Interviewer: How does a small helical protein grip a surface where oily side chains sit among charged ones and exposed backbone? Our target is a thioredoxin domain-containing protein from Sporolactobacillus.

Target sequence: MPDLSAATHWINQKTGREQLLGAPALIHFWSIHCSKCKKSFPVVASIREKYKGRLNVVAVHMPLSSADLDVRDVAQTAAQYALTEPMLIDNTHQIADQFSNRFVPAYYLFAPDGHLIEYHMGERGVYRIAKTIDALFHL

Starting minibinder: SKLLKLMKALMKKYKKSLSKEEQKEMKKAMKRAEKAMKKGGKEAEEAIDDLQEMARQMLIFLAN

Predicted complex (target, then binder):
């Protein structure tokens, strides 16, 4: 699991790799003008609430262009879509570079020890990662 | 199709800027779109739309 200390700003709650270790973690990448990201948010919310206290969920806002840099606009949009998890703002792309992530939406599932279990991208990826998370908690 | 040719050219030109996982997902999307174009319908529309979005984001990434 990459370190999250290079985050430009935090919304809702601040967290980090040390706090996320010890439980599975879903880290998902989105951008403010990404419609496919927003379409996936109900599924992410369902997972977050279903496994609250057992699964860490963290959002990463990755700007695709200069129009995506306004932290207030990002925070307002996150609130509109009920993104209540800890959310980092990655305006420098330092977090995206550490993940080698270029696309949104993207979904990274980490084990409690921090190794990557599964990666998916695209709107369909949210359903695939949700299935894997369900399996983790029902085995 | 023009979209598949564009995606192949972008993948070849920028292979070292993409993760192995991203390259794998893009290849899957191209294969799904190719098969779906022959069948048509809503599945074809979704597969093409997914591929177009990947191409759009790649072009934005390359334009900075």

Designer: Every structure and binding effect we discuss is computed, not measured. At the start, binder helices 2 and 3 cover the target's hydrophobic F103 and M121, with its positively charged K36, R102, R124 and R128 around them. Each round makes swaps in the best binder so far, the parent sequence.

Interviewer: What do E21F, M54W and Q57M do?

Designer: They are predicted to diminish binding. In the parent, E21 lies against target Y119, M54 meets target M121, and Q57 hydrogen-bonds to the backbone of target V104. Methionine lacks the amide for that bond, but the variant has no reliable pose, so the cause is uncertain.

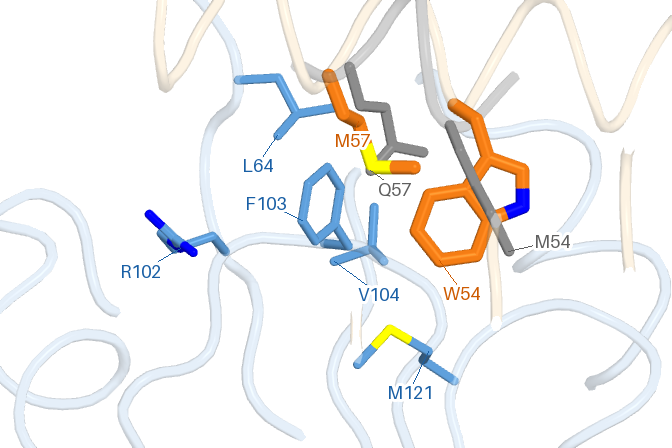
Q57M and M54W near target F103, V104 and M121, with old side chains gray, new ones orange and target residues blue. Here and below, any dashes link polar atoms that lie close in one sampled model; the text counts only contacts that most of the models share.

Interviewer: And E22Q, M26L, R32Y and L62F?

Designer: Predicted affinity increases greatly, and this becomes the parent sequence. Position 22 moves its hydrogen bond from the backbone of target R102 to that of S100. L26 keeps the contact with target F103 and adds M121. Y32 rests against target R124 without arginine's like charge, and F62 reaches target R102, where leucine had no steady contact. Less repulsion and fuller packing probably help, though no swap is isolated.

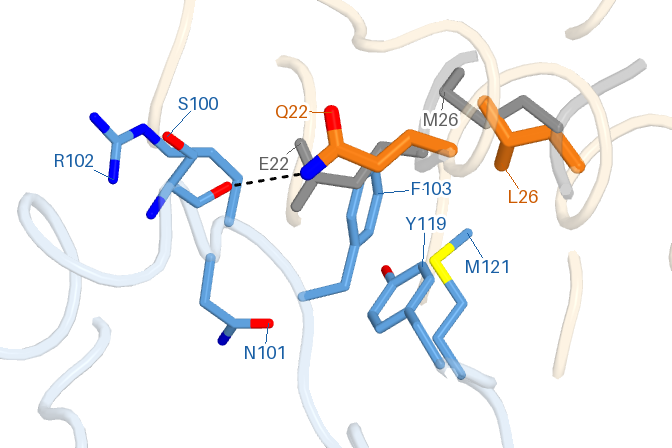
E22Q and M26L with target S100, R102, F103, Y119 and M121.

Interviewer: What about Q22R, K28R, D49R and F61Y?

Designer: That variant ranks far worse and cannot be placed with confidence. In the parent, D49 pairs with target K36, and F61 nestles against target M62, L64, H93 and R102. Arginines at 22, 28 and 49 may be repelled by this basic surface.

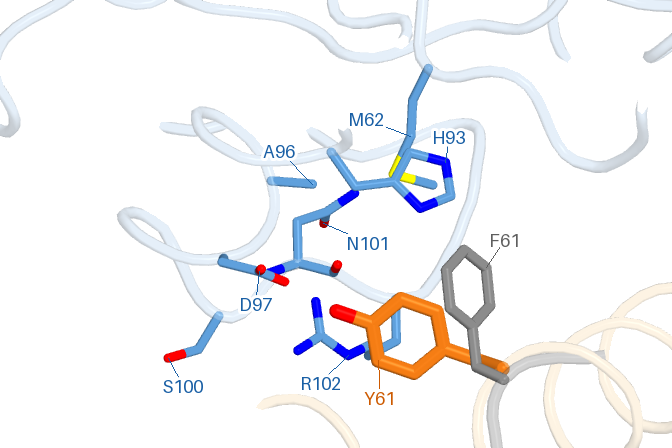
F61Y, laid onto the parent's pose, near target M62, H93 and R102.

Interviewer: How do K2R and E46D fare?

Designer: The pair is predicted to boost binding and is carried forward. Position 2, in helix 1, has no lasting target contact either way. D46, like the longer glutamate, bonds through its backbone to target K36 and sits near the acidic target E123. Binder D49 loses its salt bridge. These contacts don't explain the gain.

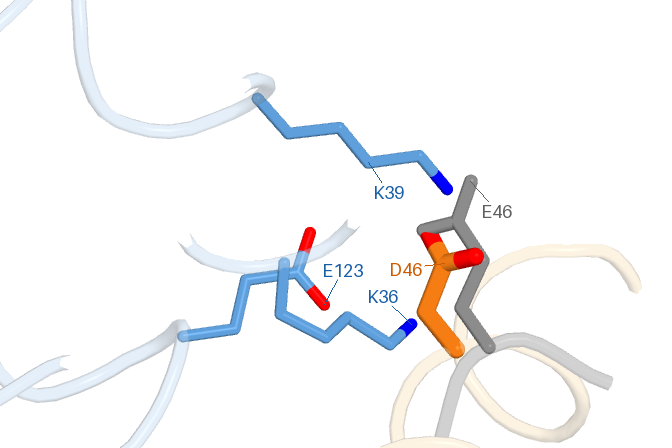
E46D beside target K36, K39 and E123.

Interviewer: Next come K28E, R56Q and I60H.

Designer: Together they are predicted to be deleterious. E28 gains a salt bridge to target R128. Binder R56 and I60 only grazed target L64; Q56 lets go, while H60 hydrogen-bonds to its backbone. Binder D46 loses its bond to target K36. New polar contacts alone don't guarantee a better design.

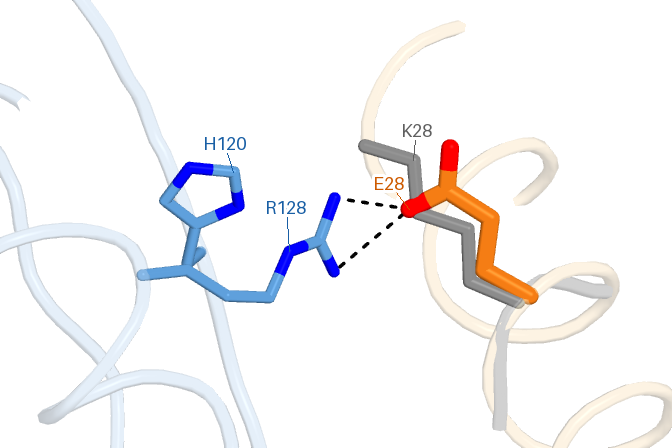
K28E with target H120 and R128.

Interviewer: What happens with Y32R, M37E, D49E and I60L?

Designer: Predicted affinity decreases sharply. R32 puts positive charge back beside target R124, a plausible cost, and binder E25 loses packing against target Y119 and H120. E49 does gain a salt bridge to target K36. Position 37 stays off the interface, and 60 still just brushes target L64.

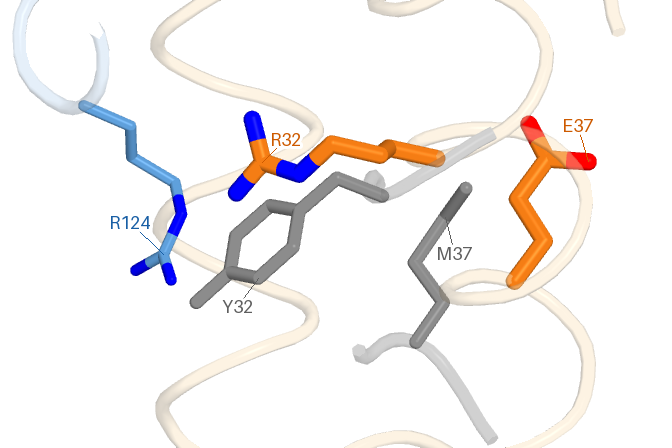
Y32R and M37E, shown with target R124.

Interviewer: And a round with D49W, M54Q, Q57V and F62W?

Designer: It is predicted to bind far worse, with no dependable pose. All these swaps lie in helix 3. Valine cannot reproduce Q57's hydrogen bond to target V104, and Q54 brings a polar group toward target F103 and M121. Either could hurt, as could the bulky tryptophans.

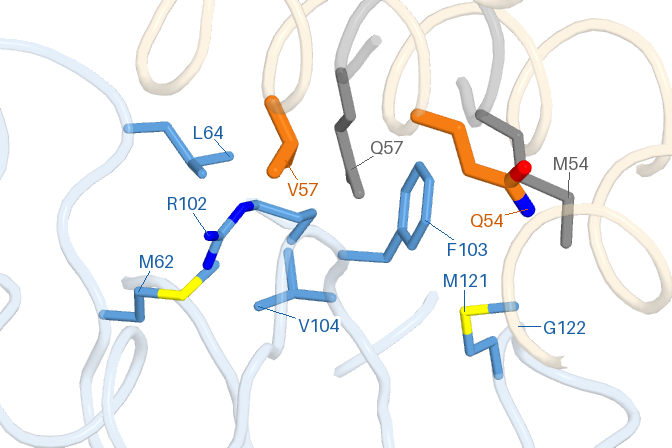
Q57V and M54Q near target F103, V104 and M121.

Interviewer: What about M11V with I60H?

Designer: This ranks worse. Position 11 makes no steady target contact before or after. H60 again replaces a light touch on target L64 with a backbone hydrogen bond. Perhaps that bond doesn't repay the cost of removing water from histidine, or valine, a poor helix former, unsettles helix 1.

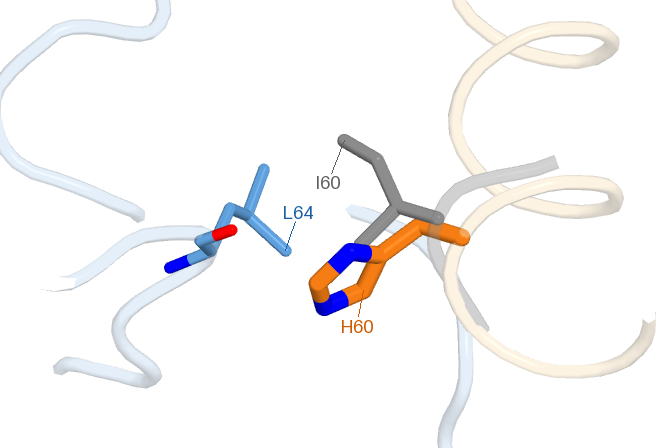
I60H beside target L64.

Interviewer: How do E21W, E25I and D50N turn out?

Designer: They are predicted to diminish binding greatly. W21 still lies on target Y119. I25 keeps glutamate's packing but loses its hydrogen bonds to target H120 and the M121 backbone. N50 gives up aspartate's bond to the backbone of target E123. Those polar anchors seem to provide something packing cannot replace.

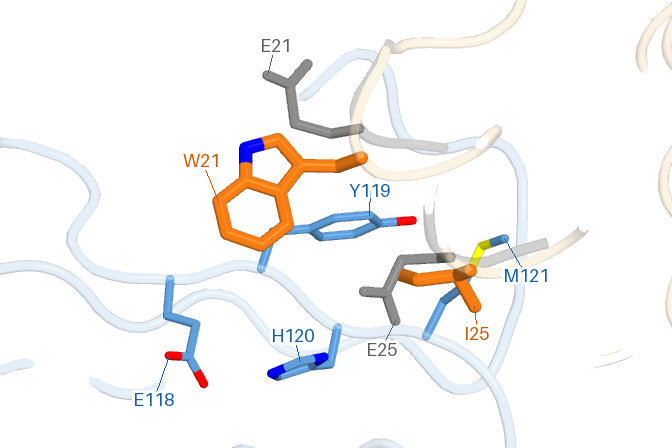
E25I and E21W with target Y119, H120 and M121.

Interviewer: And L3I with E21L?

Designer: The pair is predicted to be neutral, so the parent sequence stays. Position 3 remains off the interface, and L21 leans on target Y119 as glutamate did, suggesting that this contact needs no charge.

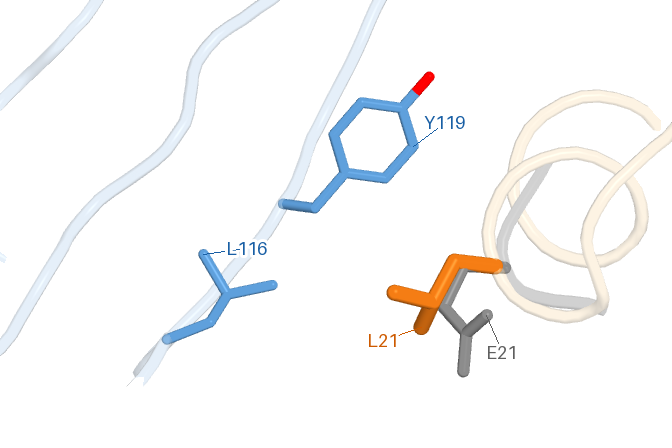
E21L near target L116 and Y119.

Interviewer: What comes of K27A, D49E and F62L?

Designer: The design ranks far worse. Position 27 has no steady target partner, and E49 gains a salt bridge to target K36, but binder D50 loses packing against target G122 and E123. L62 still meets target R102, though leucine may cover arginine's flat charged group less well than an aromatic ring does.

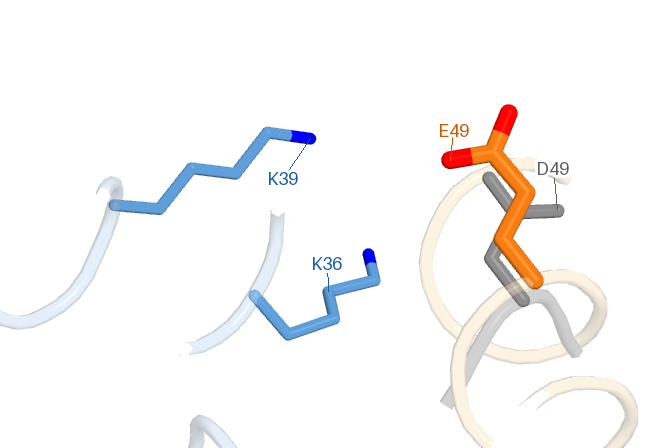
D49E with target K36 and K39.

Interviewer: Take E25Y, I60K and F62I.

Designer: Predicted affinity decreases steeply, and no trustworthy pose emerges. The swaps remove the carboxylate that bonds to target H120 and M121, add positive charge near target L64, and take the ring away from target R102. Their separate costs are unknown.

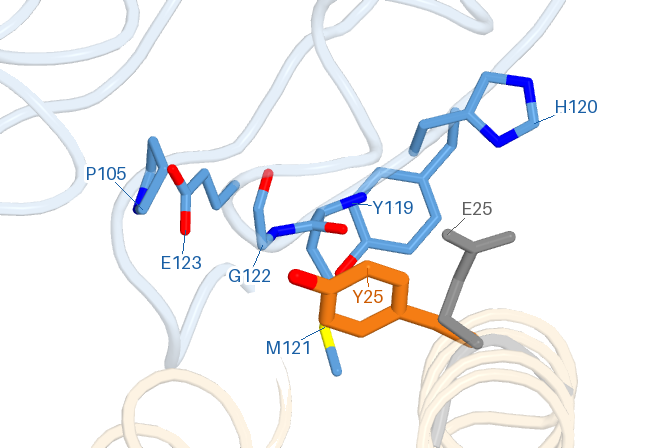
E25Y, laid onto the parent's pose, near target Y119, H120 and M121.

Interviewer: What about L18V, L26V and K28R?

Designer: They are predicted to be strongly deleterious. Both leucines, one in the binder's loop and one in helix 2, press against target F103. The shorter V18 hardly reaches it, and V26 keeps only target M121. R28 also sits close to the like-charged target R128. Lost hydrophobic cover and repulsion are both plausible causes.

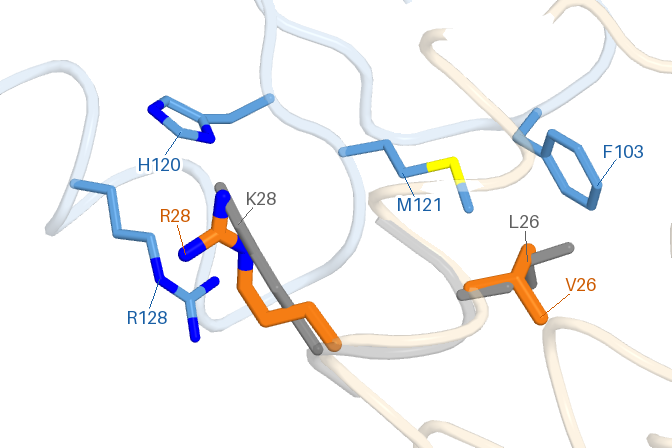
L26V and K28R with target F103, M121 and R128.

Interviewer: And S19T, E21L and K28E?

Designer: This variant is predicted to bind better and becomes the parent sequence. In the loop, T19 now grazes target S100, while L21 keeps the contact with target Y119. Where K28 only skimmed target H120, E28 forms a salt bridge with target R128, and binder E25 gains one too. Charge matching may help, but K28E also appeared in a losing round, so the credit belongs to the combination.

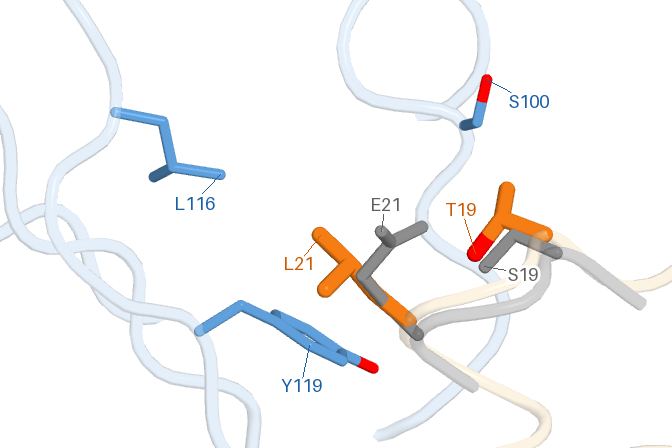
E21L and S19T near target S100, L116 and Y119.

Interviewer: How do L21E, Q22E, E28K and F62L fare?

Designer: They rank far worse. E22 trades the backbone bond to target S100 for a salt bridge with target R102. Binder positions 25 and 28 both lose their salt bridges to target R128, while 21 and 62 keep their partners. The new ion pair apparently cannot offset these returns to starting residues.

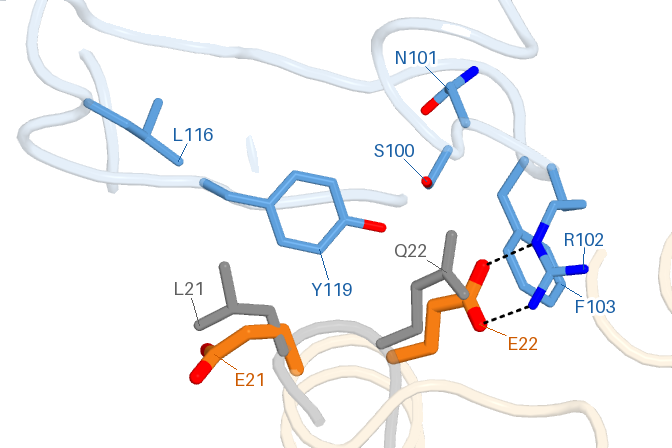
Q22E and L21E with target S100, R102, F103 and Y119.

Interviewer: What do T19S, Q22R, E25F and D50N do?

Designer: The result is predicted to bind much worse, and its pose is uncertain. Parent residues Q22, E25 and D50 hydrogen-bond to the target backbone at S100, M121 and E123, respectively. Replacing them together may remove what holds the helices in register.

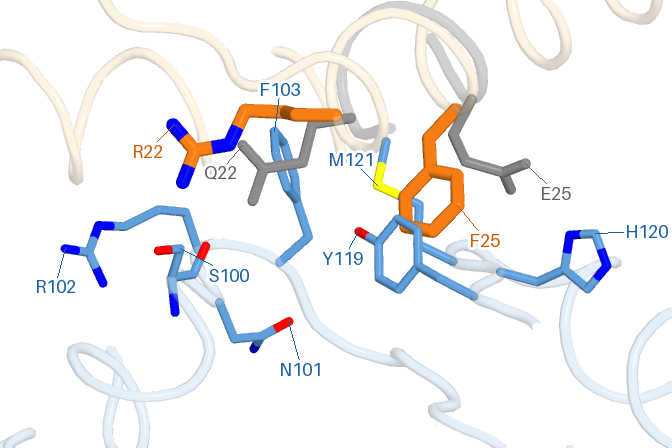
Q22R and E25F, laid onto the parent's pose, near target S100, F103, H120 and M121.

Interviewer: And L21R, E28L, Y32W and D49L?

Designer: Predicted affinity is about unchanged, so the parent stays. R21 keeps target Y119 and adds L116, W32 keeps target R124 and adds E123, and position 49 still only grazes target K36. The salt bridges to target R128 disappear, while binder D46 gains one with target K36. Gains and losses may cancel.

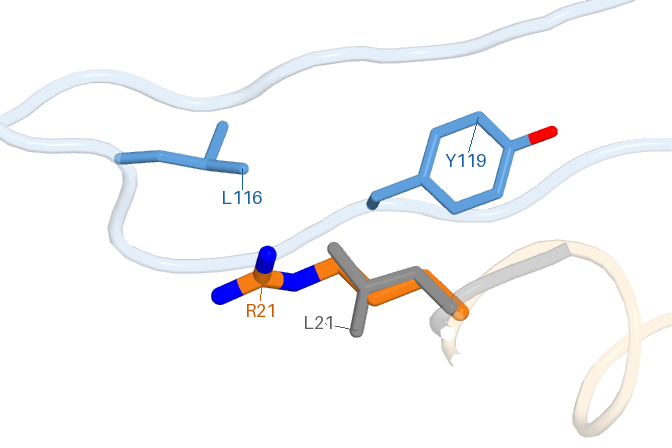
L21R beside target L116 and Y119.

Interviewer: Which design is best overall?

Designer: The one carrying K2R, S19T, E21L, E22Q, M26L, K28E, R32Y, E46D and L62F. It ranks far better than the start, with a confidently predicted interface.

Its sequence: SRLLKLMKALMKKYKKSLTKLQQKELKEAMKYAEKAMKKGGKEAEDAIDDLQEMARQMLIFFAN

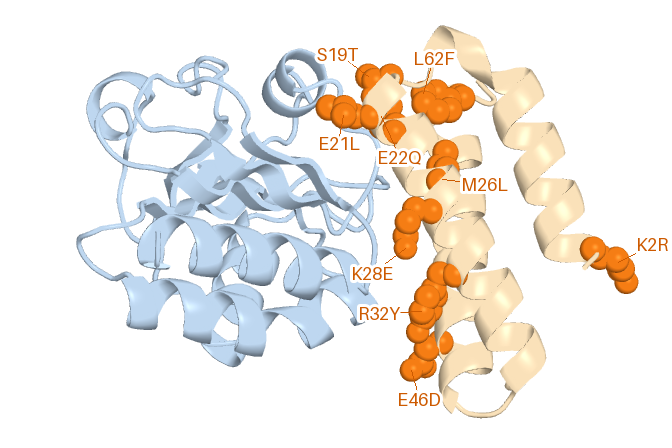
The final complex, with the target pale blue, the binder pale orange and side chains that differ from the start as orange spheres.

Interviewer: So what does this target want from a binder?

Designer: The predictions favor hydrophobic cover for target F103 from binder L18, L26, M54 and M58, with L26 and M54 also covering target M121. Around that patch they favor polar side chains that bond to the target backbone: Q22, E25, D50 and Q57. Aromatic rings suit the target's arginines, with binder F61 and F62 against R102, and tyrosine or tryptophan at 32 against R124. Binder E28 complements target R128 but appears replaceable, and position 21 accepts glutamate, leucine or arginine.

Because the swaps came in groups, the cautions are inferences. The predictions disfavor arginine at binder positions 22, 28 and 32, histidine at 60, shorter side chains at 18 and 26, and losing the ring at 62. They also favor keeping the backbone hydrogen bonds over trading them for hydrophobic bulk or an extra salt bridge.